# Mutating a minibinder against a DUF4058 domain-containing protein

The target was a DUF4058 domain-containing protein from Cyanobacteriota.

Target sequence: MYNPFPGMNPYLEQPGLWPQVHNRLMVAIADEITPQVAPKYRVSIEERIYTTTEVMPFMGIADVSVTHRREAEPVVQRATTQVAVPRRVKVPLPVEVTERFLEVRLVQTNEVACVIEVLSPSNKRSGEGREAYETKRRKILGSATNLVEIDLLRGGTAMTLMDPAQKPYSILVSASIERPDAELYEFDLRTAMPTFPVPLQPQELIPTVNLQKVFNDVYDRARFDLVIDYEQPVQPQLLLYGIDDVSG

Starting binder sequence: MSEKRKLKFLKILARQIRFDVEKYLENPGEITEEEYEEVRYSIHVIIVYLKEVINEIEDEAIKEELKELLKESKELLKELDEANEKKKR

The two are predicted to dock like this:
């Protein structure tokens, strides 16, 4: 069953679904780019791992299983050296989070021409996930590497721009040679998500990604129609743009 | 988009607006004037969408369902405005 939205589907932003949407979208984007750039370039799916003590439903942390918790019987024999009565408390449990991103690499040199990021919820809220991504973002923006940054999440705080986005969803295309200038494609759920360029070396034919087509193919292949209940409220609340600013 | 897809999309949007209005009606004293205006504006956007799409639809059954959504959306706007007036006394 097809995506009923003409653009982005806000039900896919929910924490129970977004990790799968993100992973499938990364693969589909890579597959869209590869035939346009091979054999000179290849697209690799890379991972960043960071540790957090914050348990967030939309990061998939809730499926961390405690493989063993040994319960030993306390010494119940009463003696004058009895241990004091303690208060039970919880300690923060560290969890590793894996985030995926794409690199478009020149085959001959293995040099990274462009990084493609699809933002996760942890990138957009204060904490270790945002700090990790902002550190990477600053390094890319200060380098010769191009950046494509895709934000399909209405929740949280947008990444910093000198000219903030005015719509809930966006694609930043930052070719290093053009910095500090960049291109921002911004949209809401009422319009098709744009086709965007993936900048490589100057004066080359530039590959493009039809994001709406890629997104709809992911929706169909994953059968998200079987897990979304369109009779339920969407979160965050759906407000239609036309007057209000997008806060970032 | 096909006419069936447009109908499903607009049904989803109208349902979301109904949830927002019902939330307001349950706790009108907890909603700011700004929040009321945001919901009210969203209902207006949907009403405009419905009028435009109704003029474009050829399938009479789909057109009739959209007319029912339009009627419901106008009723929600009225309910929202009446609840806001009661809040002011």
């Amino acid at each position: 069953m097809y995506n009923p939205f003409p653009g982005m589907n806000p039900y896919l932003e929910q924490p129970g679904l977004w990790p799968q949407v993100h992973n499938r979208l990364m693969v589909a984007i890579a597959d869209e780019i590869t035939p346009q750039v091979a054999p000179k370039y290849r697209v690799s799916i890379e991972e960043r791992i960071y540790t957090t003590t914050e348990v967030m439903p939309f990061m998939g942390i809730a499926d961390v299983s405690v493989t063993h918790r040994r319960e030993a019987e306390p010494v119940v024999q009463r003696a004058t050296t009895q241990v004091a009565v303690p208060r039970r408390v919880k300690v923060p449990l560290p969890v590793e989070v894996t985030e995926r991103f794409l690199e478009v690499r020149l085959v001959q040199t293995n040099e990274v021409a462009c990084v493609i990021e699809v933002l996760s919820p942890s990138n957009k809220r204060s904490g270790e996930g945002r700090e990790a991504y902002e550190t990477k973002r600053r390094k890319i923006l200060g380098s010769a590497t191009n950046l494509v940054e895709i934000d399909l999440l209405r929740g949280g705080t947008a990444m910093t721009l000198m000219d903030p986005a005015q719509k809930p969803y966006s694609i930043l295309v930052s070719a290093s040679i053009e910095r500090p200038d960049a291109e921002l494609y911004e949209f809401d759920l009422r319009t098709a998500m744009p086709t965007f360029p993936v900048p490589l070396q100057p004066q080359e034919l530039i590959p493009t990604v039809n994001l709406q087509k890629v997104f709809n193919d992911v929706y169909d292949r994953a059968r998200f129609d079987l897990v979304i209940d369109y009779e339920q409220p969407v979160q965050p609340q759906l407000l239609l743009y036309g007057i209000d600013d997008v806060s970032g | 988009m096909s006419e069936k897809r447009k109908l499903k999309f607009l049904k989803i949007l109208a349902r979301q607006i109904r949830f927002d209005v019902e939330k307001y009606l349950e706790n009108p004293g907890e909603i700011t004037e700004e929040e009321y205006e945001e919901v009210r504006y969203s209902i207006h956007v949907i009403i405009v969408y419905l009028k435009e799409v109704i003029n474009e639809i050829e399938d009479e059954a789909i057109k009739e369902e959209l007319k029912e959504l339009l009627k419901e959306s106008k009723e929600l706007l009225k309910e929202l405005d009446e609840a806001n007036e009661k809040k002011k006394r």

All structures and binding effects described here were predicted by computation, and none was measured.

## 1. Binder positions 5 and 19

The first candidate put histidine in place of Arg5 and arginine in place of Phe19, and its predicted hold on the target was far looser. Both sites lay on the binder's first helix. Arg5 had rested against target Tyr2 and Pro4 and hydrogen-bonded to the Asn3 backbone, whereas histidine reached only Tyr2. Phe19 had covered target Glu231, Gln232 and Pro233; arginine kept the proline contact and bonded to the Glu231 backbone. A flexible, charged chain may have been a poor substitute for a ring there, but either mutation could have caused the loss. The starting design remained the baseline.

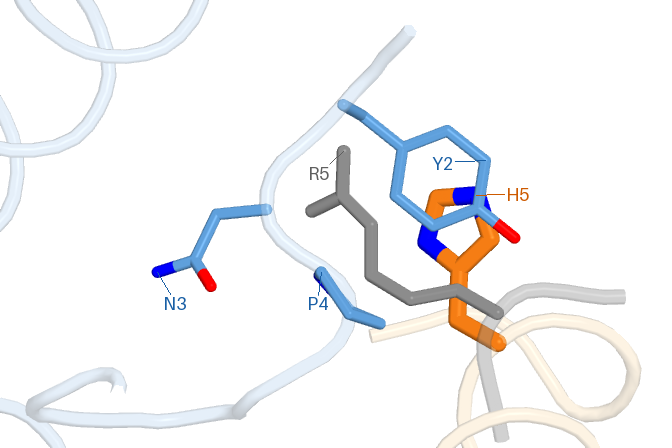
Histidine in place of binder Arg5 beside target Tyr2, Asn3 and Pro4, with the old side chain gray, the new one orange and target residues blue. Here and below, any dashes link polar atoms that lie close in one sampled model; a bond that most other predictions lack is treated as absent in the text.

## 2. Binder positions 44 and 49

With lysine in place of His44 and glutamate in place of Tyr49, the candidate was predicted to bind more tightly than the baseline. On the second helix, Tyr49 had only grazed target Arg190, while glutamate formed a salt bridge with it. Neither residue at position 44 made a steady contact, and binder Ser42 gained packing against target Leu240. The charge pairing was the most plausible explanation, though it was not tested separately. Both mutations were carried forward.

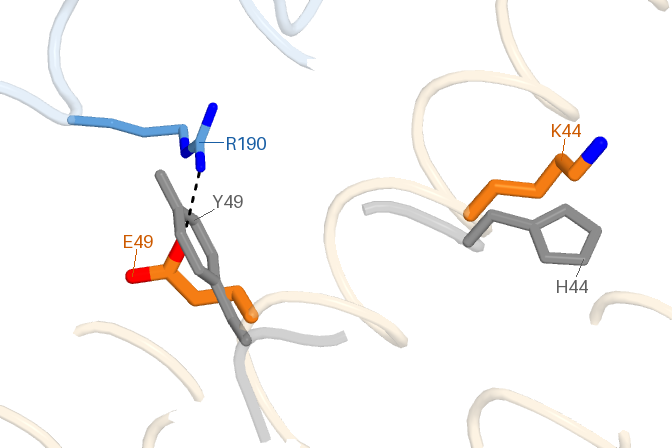
Glutamate in place of binder Tyr49 and lysine in place of His44, shown with target Arg190.

## 3. Binder positions 9 and 16

Predicted affinity with tyrosine in place of Phe9 and asparagine in place of Gln16 stood above that of the baseline. Tyrosine stayed against target Phe5, Pro6 and Leu189 but gave up Pro4 and Arg190. The shorter asparagine kept hydrogen bonds to target Tyr11 and the Val234 backbone, along with packing on Leu238, while losing Gln232 and Pro233. These thinner contacts did not explain the gain, although a shorter amide may have sacrificed less flexibility on binding. Both mutations entered the baseline.

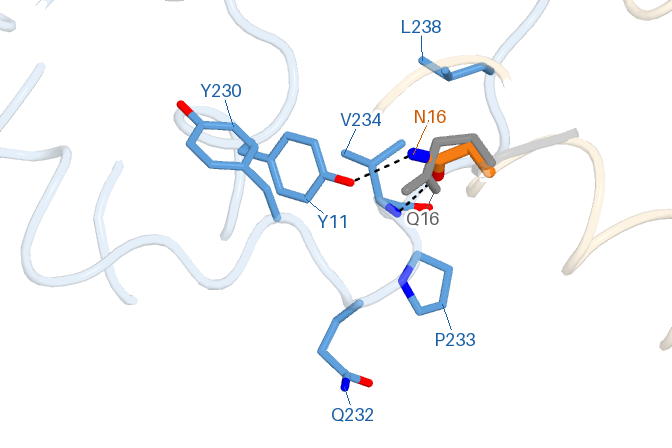
Asparagine in place of binder Gln16 among target Tyr11, Tyr230, Gln232, Pro233, Val234 and Leu238.

## 4. Binder positions 20 and 42

Serine in place of Asp20 and threonine in place of Ser42 appeared to improve predicted binding. Serine preserved the hydrogen bond to target Gln237 without aspartate's charge or packing. Threonine kept the bond to the target's Leu240 backbone and extended its packing from Leu240 to Leu239, as suits a side chain with both a hydroxyl and a methyl group. Binder Leu13 also settled against target Leu238. Better coverage of these leucines may have helped, and the pair was retained.

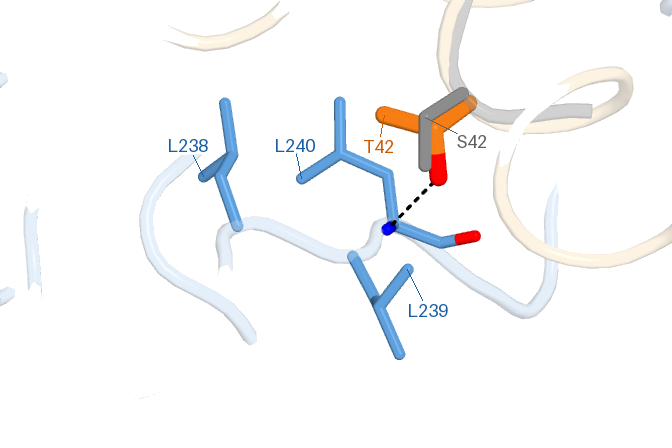
Threonine in place of binder Ser42 beside target Leu238, Leu239 and Leu240.

## 5. Binder positions 5 and 12

Following the introduction of valine in place of Arg5 and methionine in place of Ile12, the target was expected to be bound less well. Valine still touched target Tyr2 and Pro4 but could not reproduce arginine's hydrogen bonds to the Asn3 and Phe5 backbone. Ile12 had nestled among target Pro4, Phe5, Tyr11 and Tyr230, and methionine lost Tyr11. A compact, branched residue perhaps fitted that aromatic cluster better. Nearby, binder Phe19 slipped off target Gln232 and Ser20 gained packing on target Gln237. Neither mutation was kept.

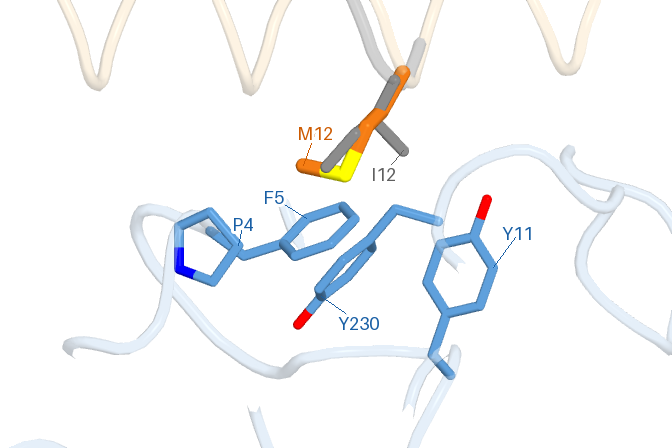
Methionine in place of binder Ile12 among target Pro4, Phe5, Tyr11 and Tyr230.

## 6. Binder positions 8 and 9

For arginine in place of Lys8 and phenylalanine in place of Tyr9, the prediction in a word was neutral. Arginine stayed on target Pro4, trading Tyr230 for a hydrogen bond to the Tyr2 backbone. The restored phenylalanine regained target Pro4 and Arg190, while binder Arg5 lost its packing on Pro4. Either ring seemed acceptable at position 9, hinting that the earlier gain owed more to Asn16. The baseline stood.

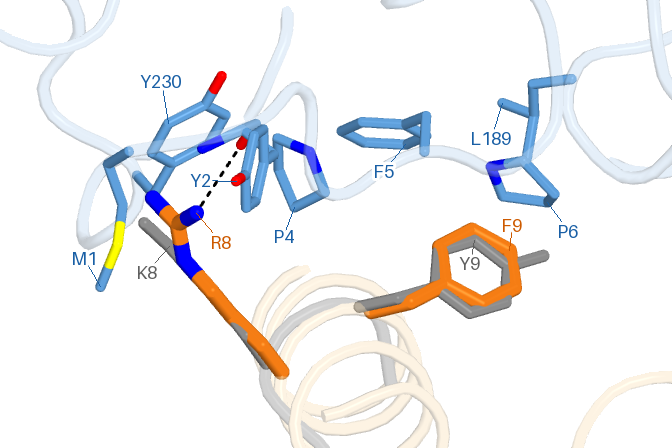
Phenylalanine in place of binder Tyr9 and arginine in place of Lys8, with target Met1, Tyr2, Pro4, Phe5, Pro6, Leu189 and Tyr230.

## 7. Binder positions 5 and 41

This candidate carried glutamate in place of Arg5 and histidine in place of Tyr41, and its modelled grip was neither tighter nor looser. Glutamate dropped arginine's backbone bonds and merely brushed target Tyr2, and binder Lys8 left target Tyr230. On the second helix, histidine kept tyrosine's hydrogen bond to the target's Ile243 backbone and packed against Ile243 instead of Leu240. Unless histidine was compensating, Arg5 mattered less than its contacts suggested. Neither mutation was adopted.

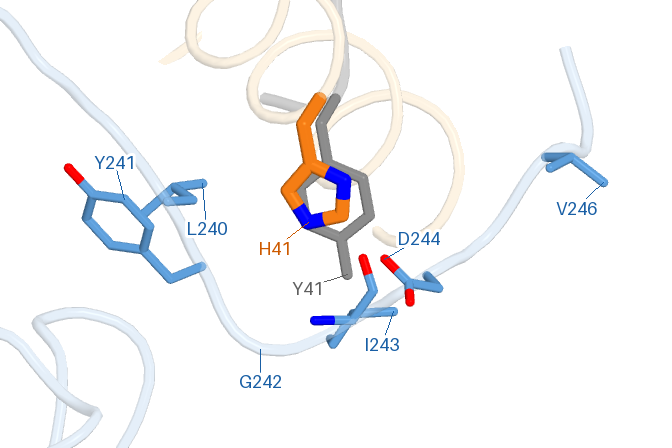
Histidine in place of binder Tyr41 near target Leu240, Tyr241, Gly242, Ile243, Asp244 and Val246.

## 8. Binder positions 8 and 41

The variant with arginine in place of Lys8 and histidine in place of Tyr41 was predicted to bind about as tightly as the baseline. Arginine again exchanged target Tyr230 for the Tyr2 backbone, and also touched Met1. This time histidine left target Leu240 and Ile243 to lie against Tyr241 and hydrogen-bond to Asp245 and the Gly242 backbone. Its changing partners suggested that this target loop could accommodate a polar ring in several ways. The baseline was unchanged.

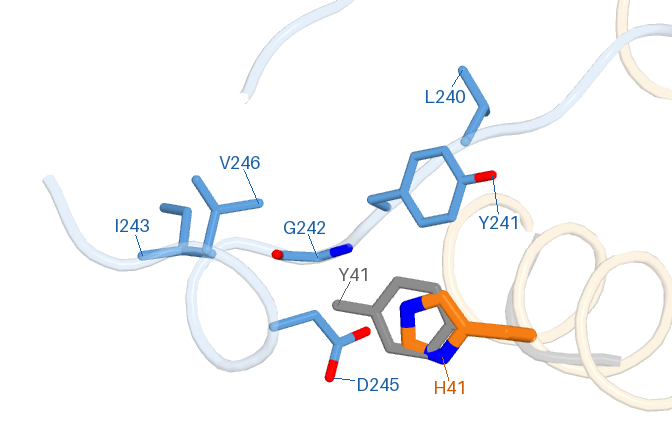
Histidine in place of binder Tyr41 with target Leu240, Tyr241, Gly242, Ile243, Asp245 and Val246.

## 9. Binder positions 5 and 34

Computed affinity with glutamate in place of Arg5 and glutamine in place of Glu34 stood level with the baseline, so both were set aside. Glutamate retained only packing on target Tyr2, and binder Lys8 again lost target Tyr230. Position 34, on the second helix, had no steady contact either way. Losing the Arg5 hydrogen bonds again carried no evident cost, which shifted suspicion for the earlier losses toward the mutations at Phe19 and Ile12, without proving it.

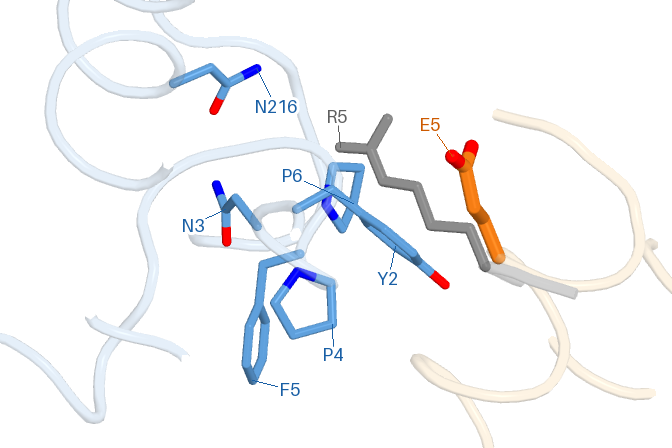
Glutamate in place of binder Arg5 near target Tyr2, Asn3, Pro4, Phe5, Pro6 and Asn216.

## 10. Binder positions 16 and 23

Aspartate in place of Asn16 and asparagine in place of Lys23 appeared to impair predicted binding. Aspartate kept the target's Val234 backbone bond and the packing on Val234 and Leu238, but lost the hydrogen bond to Tyr11. That loss, together with a charge placed beside nonpolar side chains, was the likely problem. Lys23, further along the first helix, had only skimmed target Gln237, and its replacement made no steady contact. The pair was dropped.

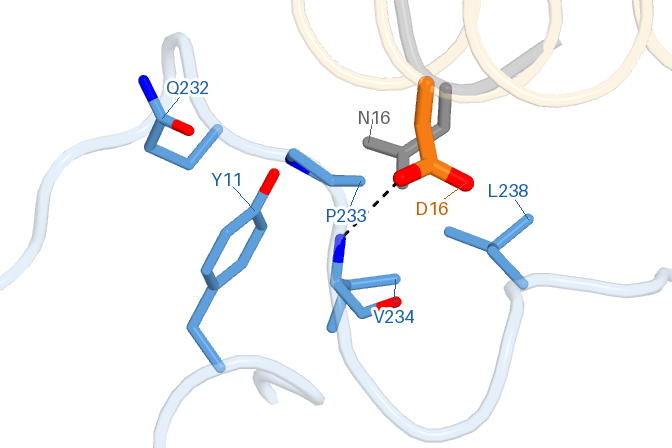
Aspartate in place of binder Asn16 among target Tyr11, Gln232, Pro233, Val234 and Leu238.

## 11. Binder positions 11 and 29

With arginine in place of Lys11 and glutamate in place of Gly29, the target was expected to be bound about as well as before. Position 11 lay on the first helix and position 29 in a loop. Neither engaged the target steadily before or after, which probably explained the indifference. The baseline stayed.

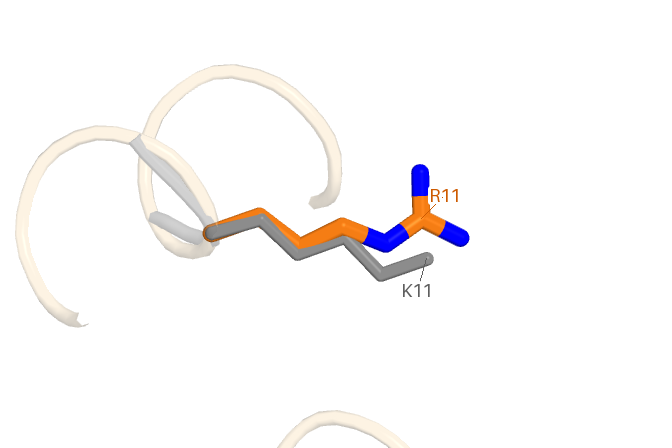
Arginine in place of binder Lys11, with no target residue close enough to be drawn.

## 12. Binder positions 23 and 45

Arginine in place of Lys23 and methionine in place of Val45 were, in a word, neutral for predicted binding. Arginine, like lysine, just grazed target Gln237, and binder Ser20 lost its hydrogen bond to that residue. Val45, on the second helix, had fitted against target Arg190, Leu240 and Ile243, whereas the longer methionine only brushed Arg190 and Leu240. The contacts did not reveal why these losses were tolerated. Neither mutation was retained.

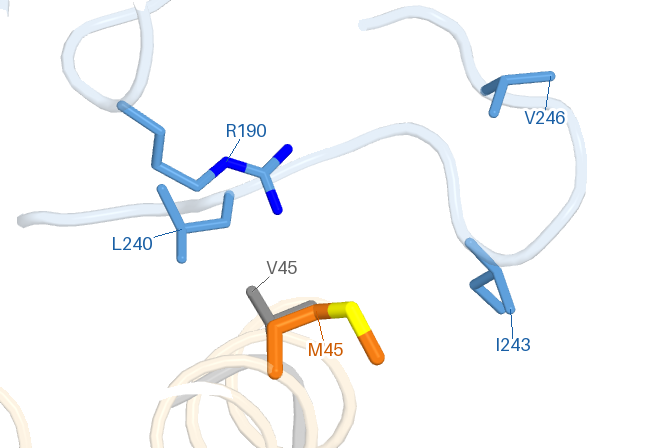
Methionine in place of binder Val45 near target Arg190, Leu240, Ile243 and Val246.

## 13. Binder positions 8 and 78

Here the mutations were arginine in place of Lys8 and arginine in place of Lys78, and the predicted hold was essentially unchanged. Arg8 touched target Met1 and Pro4 and bonded to the Tyr2 backbone, again at the expense of Tyr230, in what looked like an even trade. Position 78, on the third helix, had no steady contact with either side chain. Binder Val45 picked up target Val246, but the baseline stood.

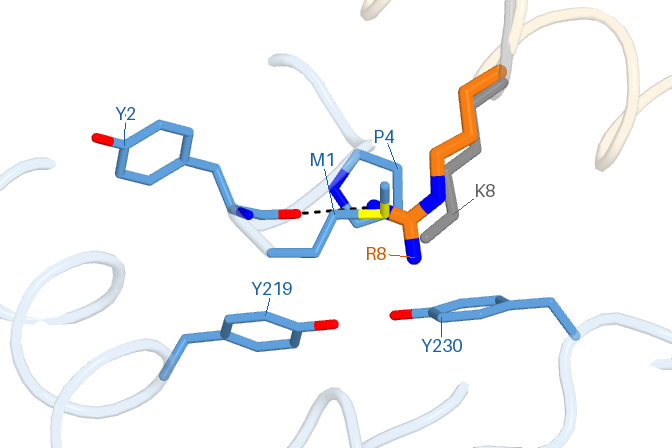
Arginine in place of binder Lys8 with target Met1, Tyr2, Pro4, Tyr219 and Tyr230.

## 14. Binder positions 15 and 23

The variant with lysine in place of Arg15 and serine in place of Lys23 was expected to bind about as tightly as the baseline. On the first helix, lysine kept arginine's packing on target Glu231 and swapped a hydrogen bond to the Tyr230 backbone for a salt bridge with Glu231. Either basic residue seemed to suit this spot. Serine lost the faint touch on target Gln237; its apparent harmlessness further implicated Asp16 in candidate 10. Neither mutation was carried forward.

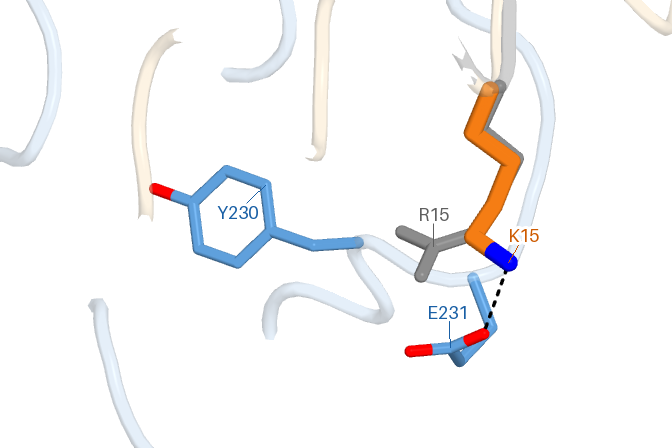
Lysine in place of binder Arg15 beside target Tyr230 and Glu231.

## 15. Binder positions 13 and 48

Predicted affinity with tyrosine in place of Leu13 and isoleucine in place of Val48 fell below that of the baseline. Tyrosine packed on target Leu238 as leucine had. Isoleucine grazed target Ser247 and Gly248 as well as valine's partner, Val246. Along the second helix, binder Glu38, Val45 and Ile46 lost target Leu239, Ile243 and Leu240 respectively, although binder Val39 gained Leu239. Added bulk at either site may have unseated that helix from the target loop. Both mutations were discarded.

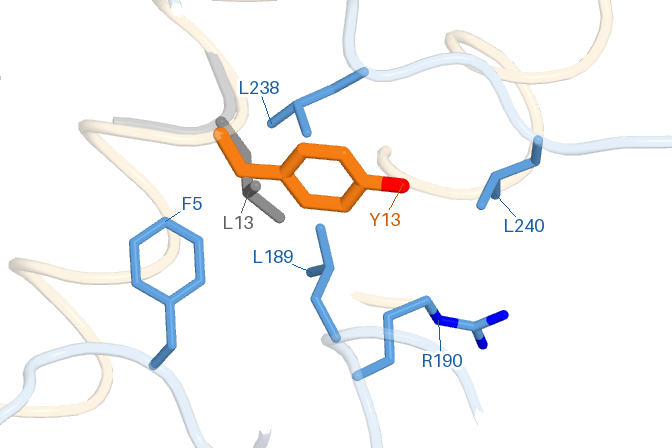
Tyrosine in place of binder Leu13 among target Phe5, Leu189, Arg190, Leu238 and Leu240.

## 16. Binder positions 9 and 16

Leucine in place of Tyr9 and glutamine in place of Asn16 appeared to weaken predicted binding. Leucine touched target Phe5 and Pro6 but fell short of Leu189, which both aromatic residues had reached. Glutamine kept asparagine's partners and recovered target Gln232 and Pro233. Binder Phe19 gained target Glu231, but Arg5 lost target Pro4 and the Phe5 backbone, and Lys8 lost target Tyr230. The missing ring, the longer amide or both may have displaced the first helix. The baseline was kept.

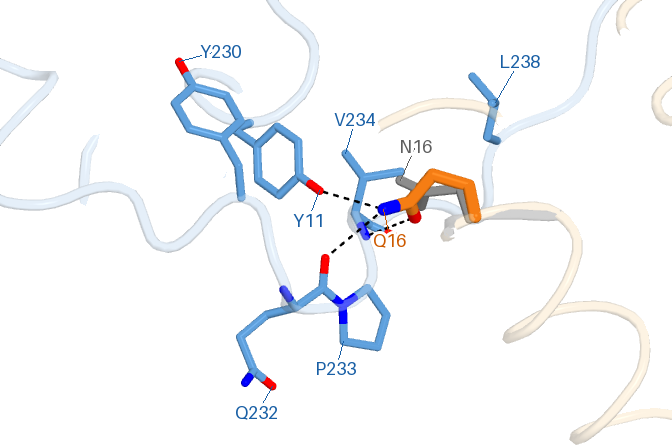
Glutamine in place of binder Asn16 among target Tyr11, Tyr230, Gln232, Pro233, Val234 and Leu238.

## The best design and what the target favored

The best design was candidate 4, which carried Tyr9, Asn16, Ser20, Thr42, Lys44 and Glu49. It was predicted to bind far better than the starting design, with a confidently modelled interface.

Final binder sequence: MSEKRKLKYLKILARNIRFSVEKYLENPGEITEEEYEEVRYTIKVIIVELKEVINEIEDEAIKEELKELLKESKELLKELDEANEKKKR

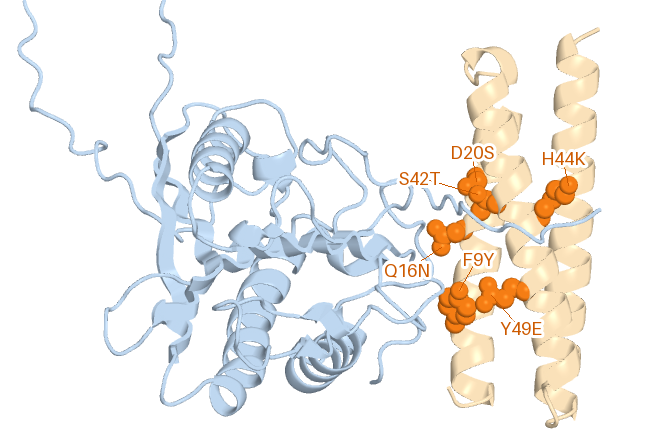
The whole final complex, with the target pale blue, the binder pale orange and the side chains that differ from the start as orange spheres.

The target offered mostly loops, and because mutations came in pairs, each preference was an inference. On the binder's first helix, the predictions favored an aromatic ring at position 9 against target Phe5, Pro6 and Leu189, and isoleucine at 12 among the target's aromatic residues. They also favored a short, neutral amide at 16, bonding to target Tyr11 and the Val234 backbone, and phenylalanine at 19 over target Pro233. Either basic residue served at 8 and 15, and serine sufficed at 20 for target Gln237.

On the second helix, they favored threonine at 42 against target Leu239 and Leu240, with a polar ring at 41 and nonpolar residues at 45 and 46 alongside. Glutamate at 49 and lysine at 44 arrived with a gain; in the final model Lys44 rested on target Val246, although the Glu49 salt bridge to target Arg190 was not among the steady contacts.

The predictions counselled against aspartate at 16, arginine at 19, methionine at 12, leucine at 9 combined with glutamine at 16, and added bulk at 13 and 48 together. Mutations at binder positions 5 and 23, or away from the interface at 11, 29, 34 and 78, brought no predicted advantage.